Scientist: The target is the Bacteroidaceae antirestriction protein ArdA, or possibly one domain of it: MEAKVLSEAKVYVGTYGKYNNGSLSGAWLDLSDYSDKEEFYEACRELHKDEEDAEYMFQDWENVPEGLIGESWISENFFTLRDAVEDLDDTEQEAFFVWCNYKSHD

The starting design is a 75-residue minibinder: QPLSRAELLRQRMDEAYARGQNSPEDALPIILEVLDLEPLPAGETAEERRARKAKEKKKRRKKKRKKKKGKGKNQ

The predicted pose of the binder on its target:
Amino acid sequence: MEAKVLSEAKVYVGTYGKYNNGSLSGAWLDLSDYSDKEEFYEACRELHKDEEDAEYMFQDWENVPEGLIGESWISENFFTLRDAVEDLDDTEQEAFFVWCNYKSHD
Amino acid sequence: QPLSRAELLRQRMDEAYARGQNSPEDALPIILEVLDLEPLPAGETAEERRARKAKEKKKRRKKKRKKKKGKGKNQ
Repeated sequence: MEAKVLSEAKVYVGTYGKYNNGSLSGAWLDLSDYSDKEEFYEACRELHKDEEDAEYMFQDWENVPEGLIGESWISENFFTLRDAVEDLDDTEQEAFFVWCNYKSHD
Repeated sequence: QPLSRAELLRQRMDEAYARGQNSPEDALPIILEVLDLEPLPAGETAEERRARKAKEKKKRRKKKRKKKKGKGKNQ
């Protein structure tokens, strides 16, 4: 797998307002497109610019390790961790993913 | 025998897990320590790392622009 988990991370971004009115209007955003949390939330704002004071709802995600994202938050350290993992070689990155999965059941 | 960087990383992450540090965020300081011990590229200064990260940011912007044009390959 050439792409590492964090390099393929993506999030479906809706809003609580739209969800509470029966709409799943939103889009998948690739986290690899953003250098930091500020850029990511700027993209969320642009996506939902039709809604004043939107409260973003992360309705689904892929390739984000458990504990880095929730329904209404993303870790302050997600992008820093992504950059650090990208500086590891392939063997080291595999070790990181295996470690993240140790507790998927335990 | 001295541990390879990958072996050191795995060892330190396993030690953290045994202490109850079991989130991906707990691995961050360990990864950063390992990167400081044997940087890749070898001998990279802090200034050189900043320059490399700036180039990676530009690469991300290029990838975003290709997505806006449709497919990521020439058509």

How does it sit?

Colleague: Its first two helices lay M13, Y17, P24, A27, L28, I31 and L35 against a largely hydrophobic target surface that includes L81, L88, F96 and W99. Its third helix offers lysines and arginines to the target's acidic D30, D83, E86 and D87. All structures and outcomes here are model predictions, plausible but unverified by measurement.

Scientist: Take P24G/I31Q/K63D. P24 rests on the target's P65, E66, L68 and C100, I31 on its A84, L88 and F96, and K63 has no regular partner. Is this candidate predicted to outperform the start?

Colleague: No, it falls far short, with no reliable pose. Glycine removes a packing ring and glutamine brings polarity to an oily patch, so either could be responsible.

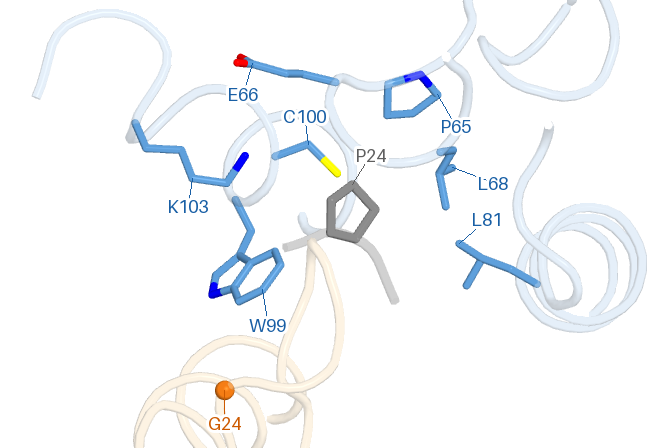
P24G overlaid on the earlier pose near target P65, L68 and C100, with the old side chain gray, the new orange and target residues blue. Throughout, dashed lines are the polar contacts of just the one model drawn; the text counts only contacts that most of the models share.

Scientist: In D14L/L28V, D14 hydrogen-bonds to the target's Y102, and L28 lies against its N77, T80 and L81. Would the modelled grip loosen?

Colleague: Yes, and the pose becomes uncertain. Leucine cannot make that hydrogen bond, and valine probably reaches less far into the target.

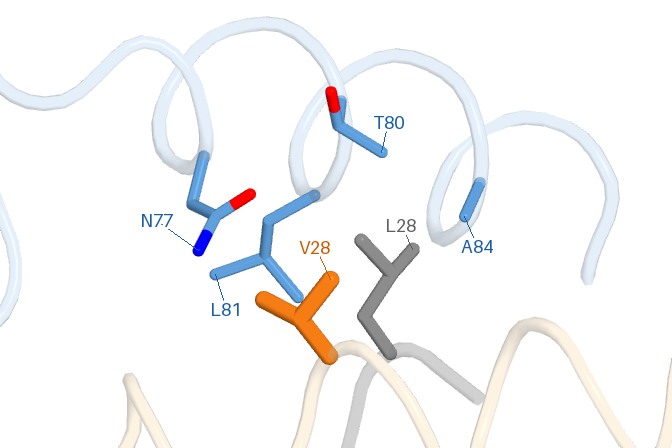
L28V beside target N77, T80, L81 and A84.

Scientist: P24K/L28H/L35I changes two of those packing residues plus L35, which touches the target's A84, D87 and L88. Is predicted binding tighter or looser?

Colleague: Much looser, again without a dependable pose. Lysine and histidine may be too polar for these sites, though isoleucine's different shape could also matter.

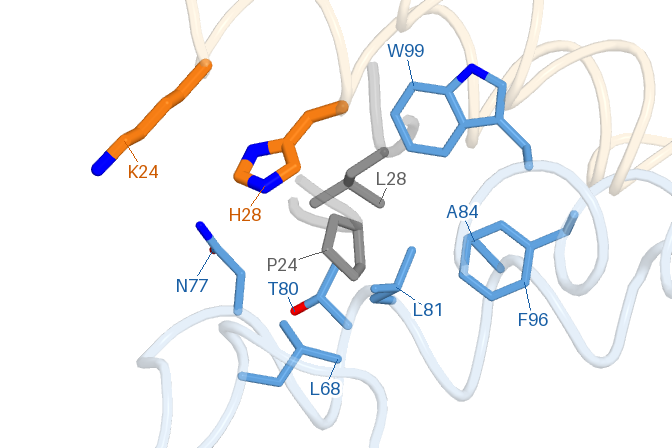
P24K and L28H overlaid on the earlier pose near target L68, T80, L81 and F96.

Scientist: Consider M13L/A46I. M13 contacts the target's A95, F96 and W99, while A46, in the third helix, has no consistent contact. Does this beat the start in the predictions?

Colleague: Yes, by a wide margin, and both replacements carry forward. L13 keeps the packing and backbone hydrogen bond with target W99, while I46 makes no lasting contact. The salt bridges from R49 and R52 to target D87 give way to one from K57. Leucine's lower flexibility or better packing within the binder might help, but the contacts don't settle it.

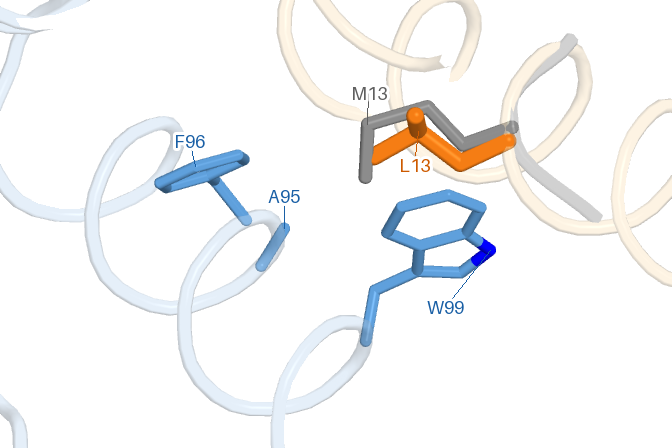
M13L beside target A95, F96 and W99.

Scientist: On that background, L28V/L35K replaces the leucines facing the target's L81 and L88. Would it be expected to lose grip?

Colleague: Yes, badly. V28 loses target N77. K35 forms a salt bridge with target D87 but leaves A84, and the binder's L9 loses target L88. The new charge pair apparently cannot make up for the packing.

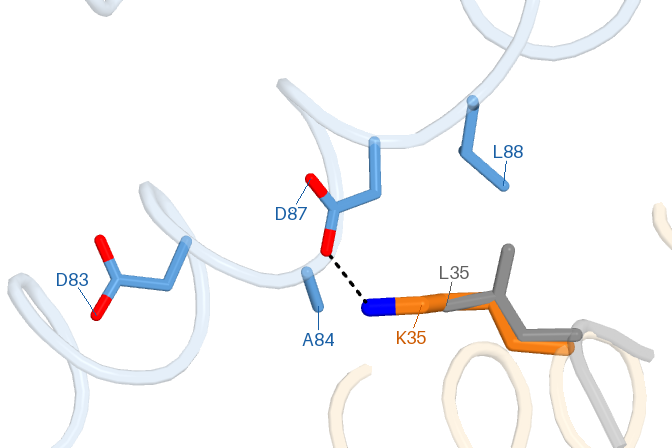
L35K beside target D83, A84, D87 and L88.

Scientist: With P24W/K58Q, P24 currently touches the target's P65, L68 and C100, and K58 grazes its S35. Tighter or looser in the model?

Colleague: Looser. W24 adds the target's M1, L81 and F96, but the binder's A27 loses F96, and Q58 stays peripheral. The large ring may crowd its neighbours, so more contacts need not mean a better fit.

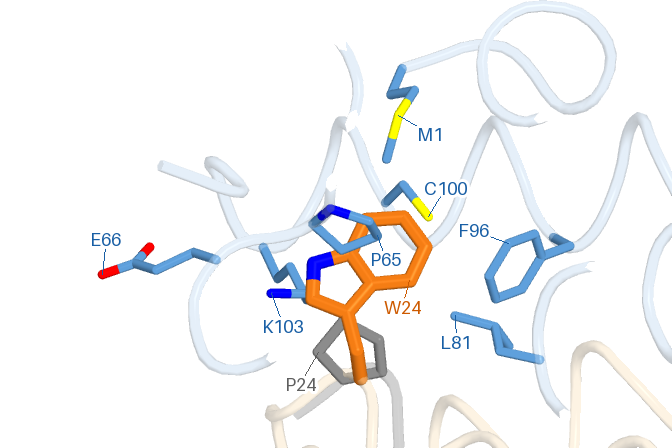
P24W among target M1, P65, L81, F96 and C100.

Scientist: In A27I/R60H/K64F, A27 sits on the target's F96 and W99, R60 pairs with its E86, and K64 bonds to its S32 and D33. Is it predicted to surpass the best design so far?

Colleague: No, it does far worse. I27 keeps the same partners, but H60 disengages and F64 merely leans on target S32. Losing two salt bridges to an acidic surface is a likely cost.

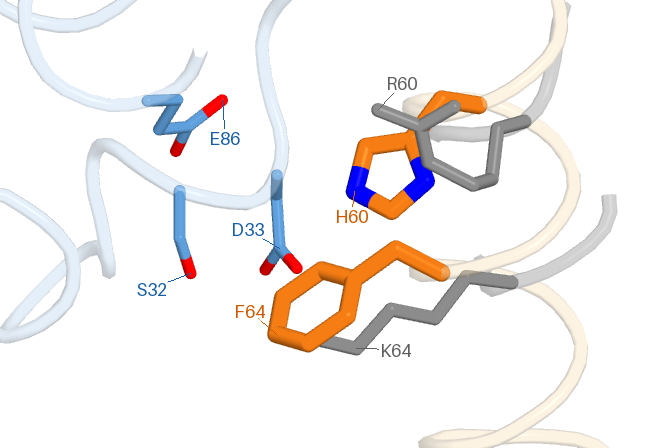
K64F and R60H near target S32, D33 and E86, with the old binder overlaid on the new pose.

Scientist: L13F/P24E/K58I changes the leucine on target W99, the proline on target P65, L68 and C100, and the lysine skimming target S35. Would the computed hold weaken?

Colleague: It would. F13 adds the target's A95 and F96, and I58 still only brushes S35. E24 gains a salt bridge with target K103 but loses L68. A carboxylate may be uncomfortable in those mostly nonpolar surroundings.

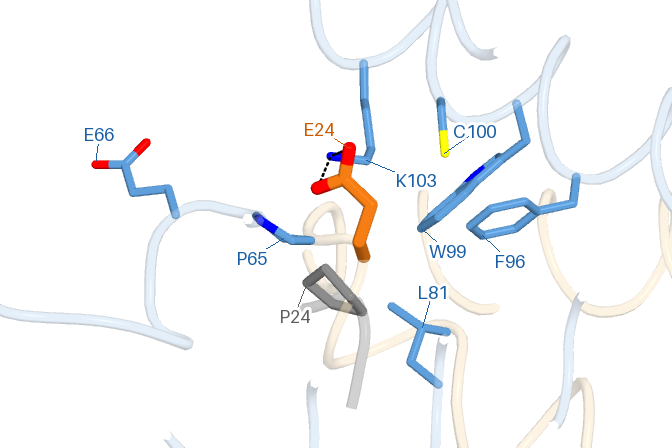
P24E near target P65, L81, C100 and K103.

Scientist: What about L13V/E25N? Besides L13 on target W99, it changes E25, which lies along the target's L68 and N77 and hydrogen-bonds to S75. Is modelled binding tighter or looser?

Colleague: Far looser. V13 loses the backbone hydrogen bond to target W99, and N25 keeps only target N77, through a hydrogen bond. Both side chains may be too short, and valine also suits helices less well.

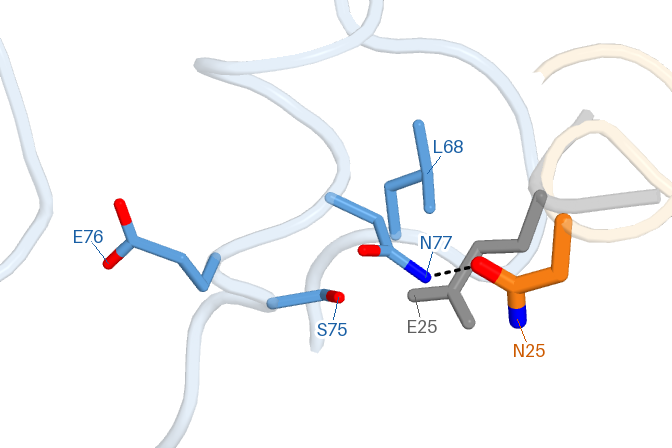
E25N beside target L68, S75 and N77.

Scientist: N22T/L35R alters a loop residue that just brushes target W99, and the leucine on target A84, D87 and L88. Is it expected to come out ahead?

Colleague: No, behind. T22 remains marginal. R35 pairs with target D87 but abandons A84 and L88. As with lysine, the charge seems to draw this side chain away from the hydrophobic patch.

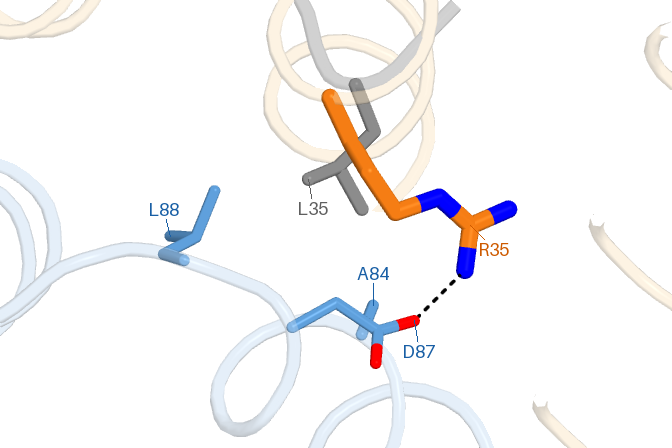
L35R beside target A84, D87 and L88.

Scientist: P24F/R60F puts aromatic rings in place of the proline by target P65 and the arginine paired with target E86. Would the predicted grip slip?

Colleague: Yes, and the binder adopts a different pose. F24 now meets the target's L88, A95, F96 and W99, while F60 finds no stable partner. The ring at 24 may favor another hydrophobic site over the proline's.

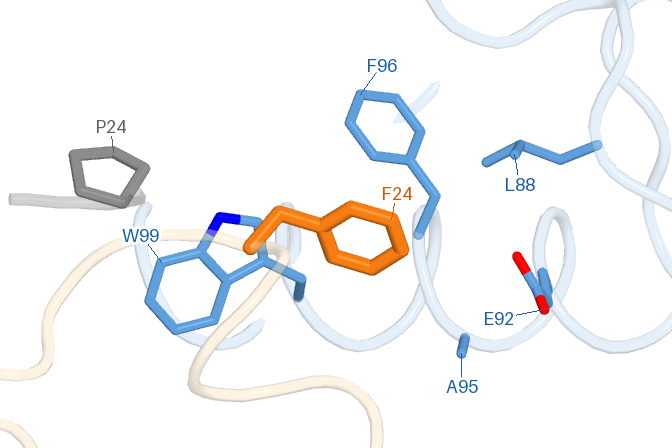
P24F near target L88, A95, F96 and W99, with the old binder overlaid on the new pose.

Scientist: In L13I/Y17W/K58G, L13 rests on target W99, Y17 on target Y102, and K58 hardly reaches target S35. Tighter or looser, as computed?

Colleague: Much looser, with no trustworthy pose. Branched isoleucine may fit poorly, and glycine can destabilize a helix, but the three effects cannot be separated.

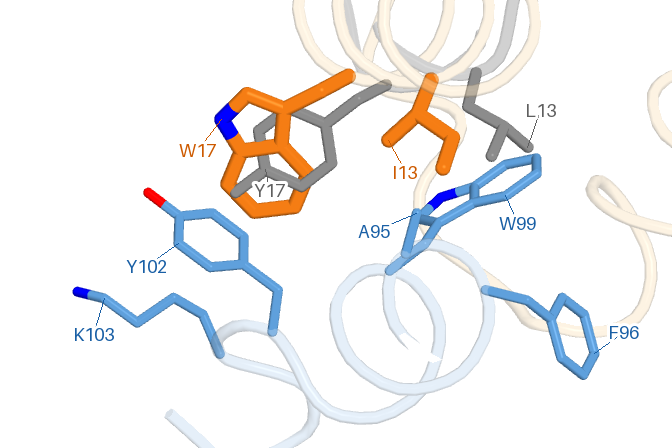
Y17W and L13I near target F96, W99, Y102 and K103.

Scientist: Take A6E/K58R/R61Y. A6 grazes the target's T91 and E92, and K58 its S35. R61 bridges to its D83 and E86 and hydrogen-bonds to the S32 backbone. Does the model put this above the best design so far?

Colleague: No, below. E6 hydrogen-bonds to target T91 but sits against acidic E92, and R58 loses touch. Y61 hydrogen-bonds to target R82 and D83, probably a poor exchange for two salt bridges.

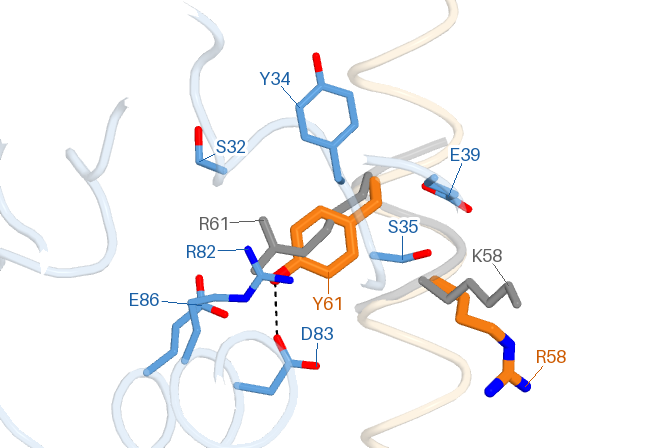
R61Y and K58R near target S35, R82, D83 and E86.

Scientist: In Y17W/V34I/E47A, Y17 touches target Y102, while V34 and E47 have no persistent target contacts. Would it lose grip in the prediction?

Colleague: No, its grip tightens, and all three replacements carry forward. W17 spans the target's W99, Y102 and K103, while I34 and A47 stay off the interface. The broader ring is a plausible reason, though the other two may help indirectly. Y17W also appeared in a losing candidate, so its companions matter.

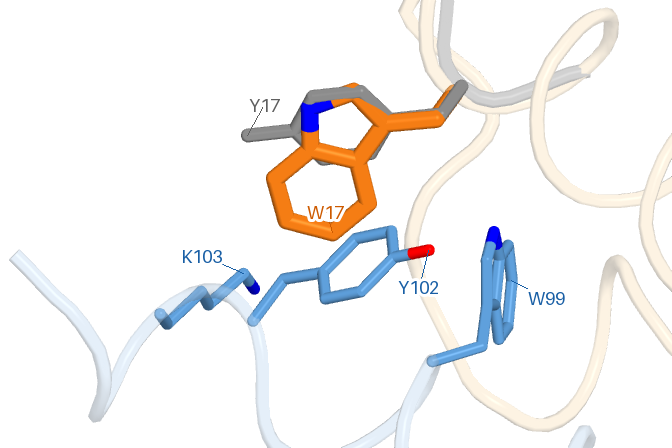
Y17W against target W99, Y102 and K103.

Scientist: From there, D14A/W17R/L35R changes that tryptophan, the aspartate bonded to target Y102, and the leucine on target A84, D87 and L88. Is expected binding tighter or looser?

Colleague: Looser. R17 packs on target W99 and bonds to its backbone, but neither it nor A14 holds Y102. R35 again keeps only target D87. Lost packing at both sites probably contributes.

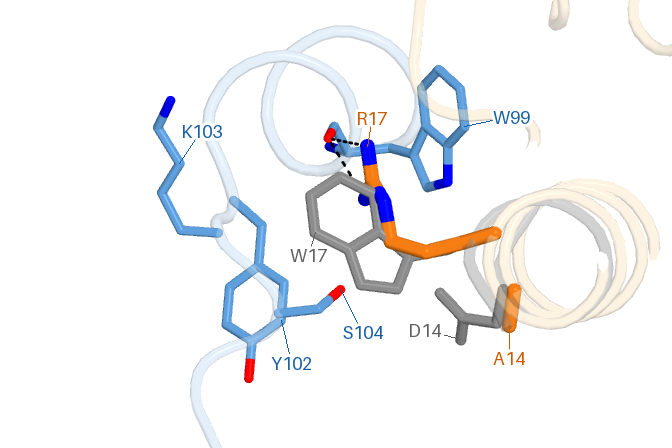
W17R and D14A near target W99, Y102 and K103.

Scientist: L13F/E25I/L28F replaces residues facing target W99, S75 and L81, respectively. Is it predicted to outperform the best design so far?

Colleague: No, it trails by a lot. F13 adds the target's A95 and F96, and F28 trades N77 for A84. I25 loses the target's L68 and the S75 hydrogen bond, and P24 also leaves L68. The added bulk may unsettle the second helix.

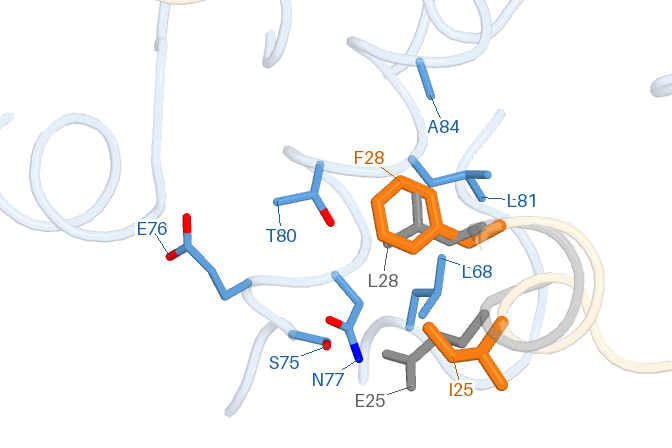
L28F and E25I near target L68, S75, N77, T80 and L81.

Scientist: L28M/R61K changes the leucine on target N77, T80 and L81, and the arginine bonded to target S32, D83 and E86. Would the modelled grip loosen?

Colleague: Yes, greatly. M28 keeps the same neighbours, and K61 keeps both salt bridges but loses the hydrogen bond to target S32. Leucine's shape and arginine's multiple hydrogen-bond donors may matter, though the contacts hardly explain so large a drop.

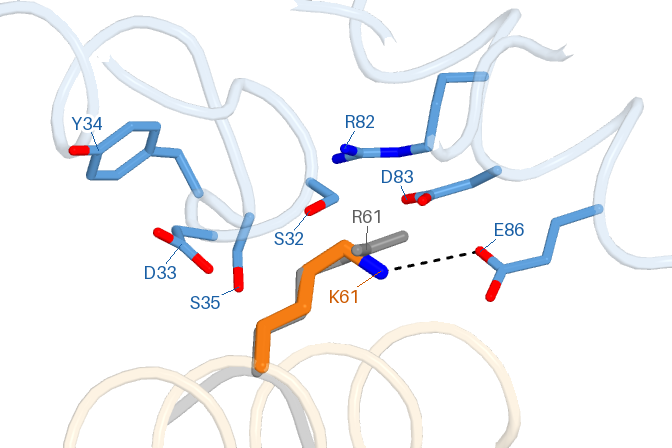
R61K near target S32, R82, D83 and E86.

Scientist: Which design is best overall?

Colleague: M13L/Y17W/V34I/A46I/E47A, predicted to bind far better than the start, with a confidently modelled interface: QPLSRAELLRQRLDEAWARGQNSPEDALPIILEILDLEPLPAGETIAERRARKAKEKKKRRKKKRKKKKGKGKNQ

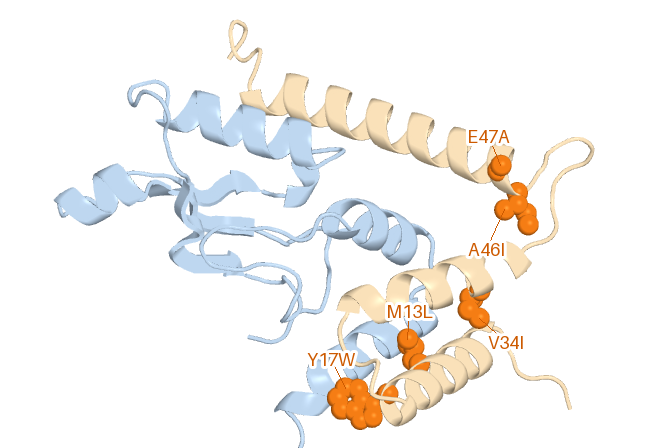
The final complex, with the target pale blue, the binder pale orange and side chains that differ from the start as orange spheres.

Scientist: So what does this target want from a binder?

Colleague: The predictions favor a closely fitted hydrophobic face: L13 and W17 around the target's W99, compact P24 by its P65 and C100, and L28, I31 and L35 across its L81, A84 and L88. They favor polar partners at the edges, D14 for target Y102 and E25 for target S75. Along the third helix, they favor positive K57, R60, R61, K64 and K68 facing the target's acidic residues.

They disfavor bulk or charge at binder position 24, positive charge at 35, departures from leucine at 28, and removing the third helix's salt bridges. Every candidate combines replacements, so these preferences are inferred from patterns, with no single replacement isolated.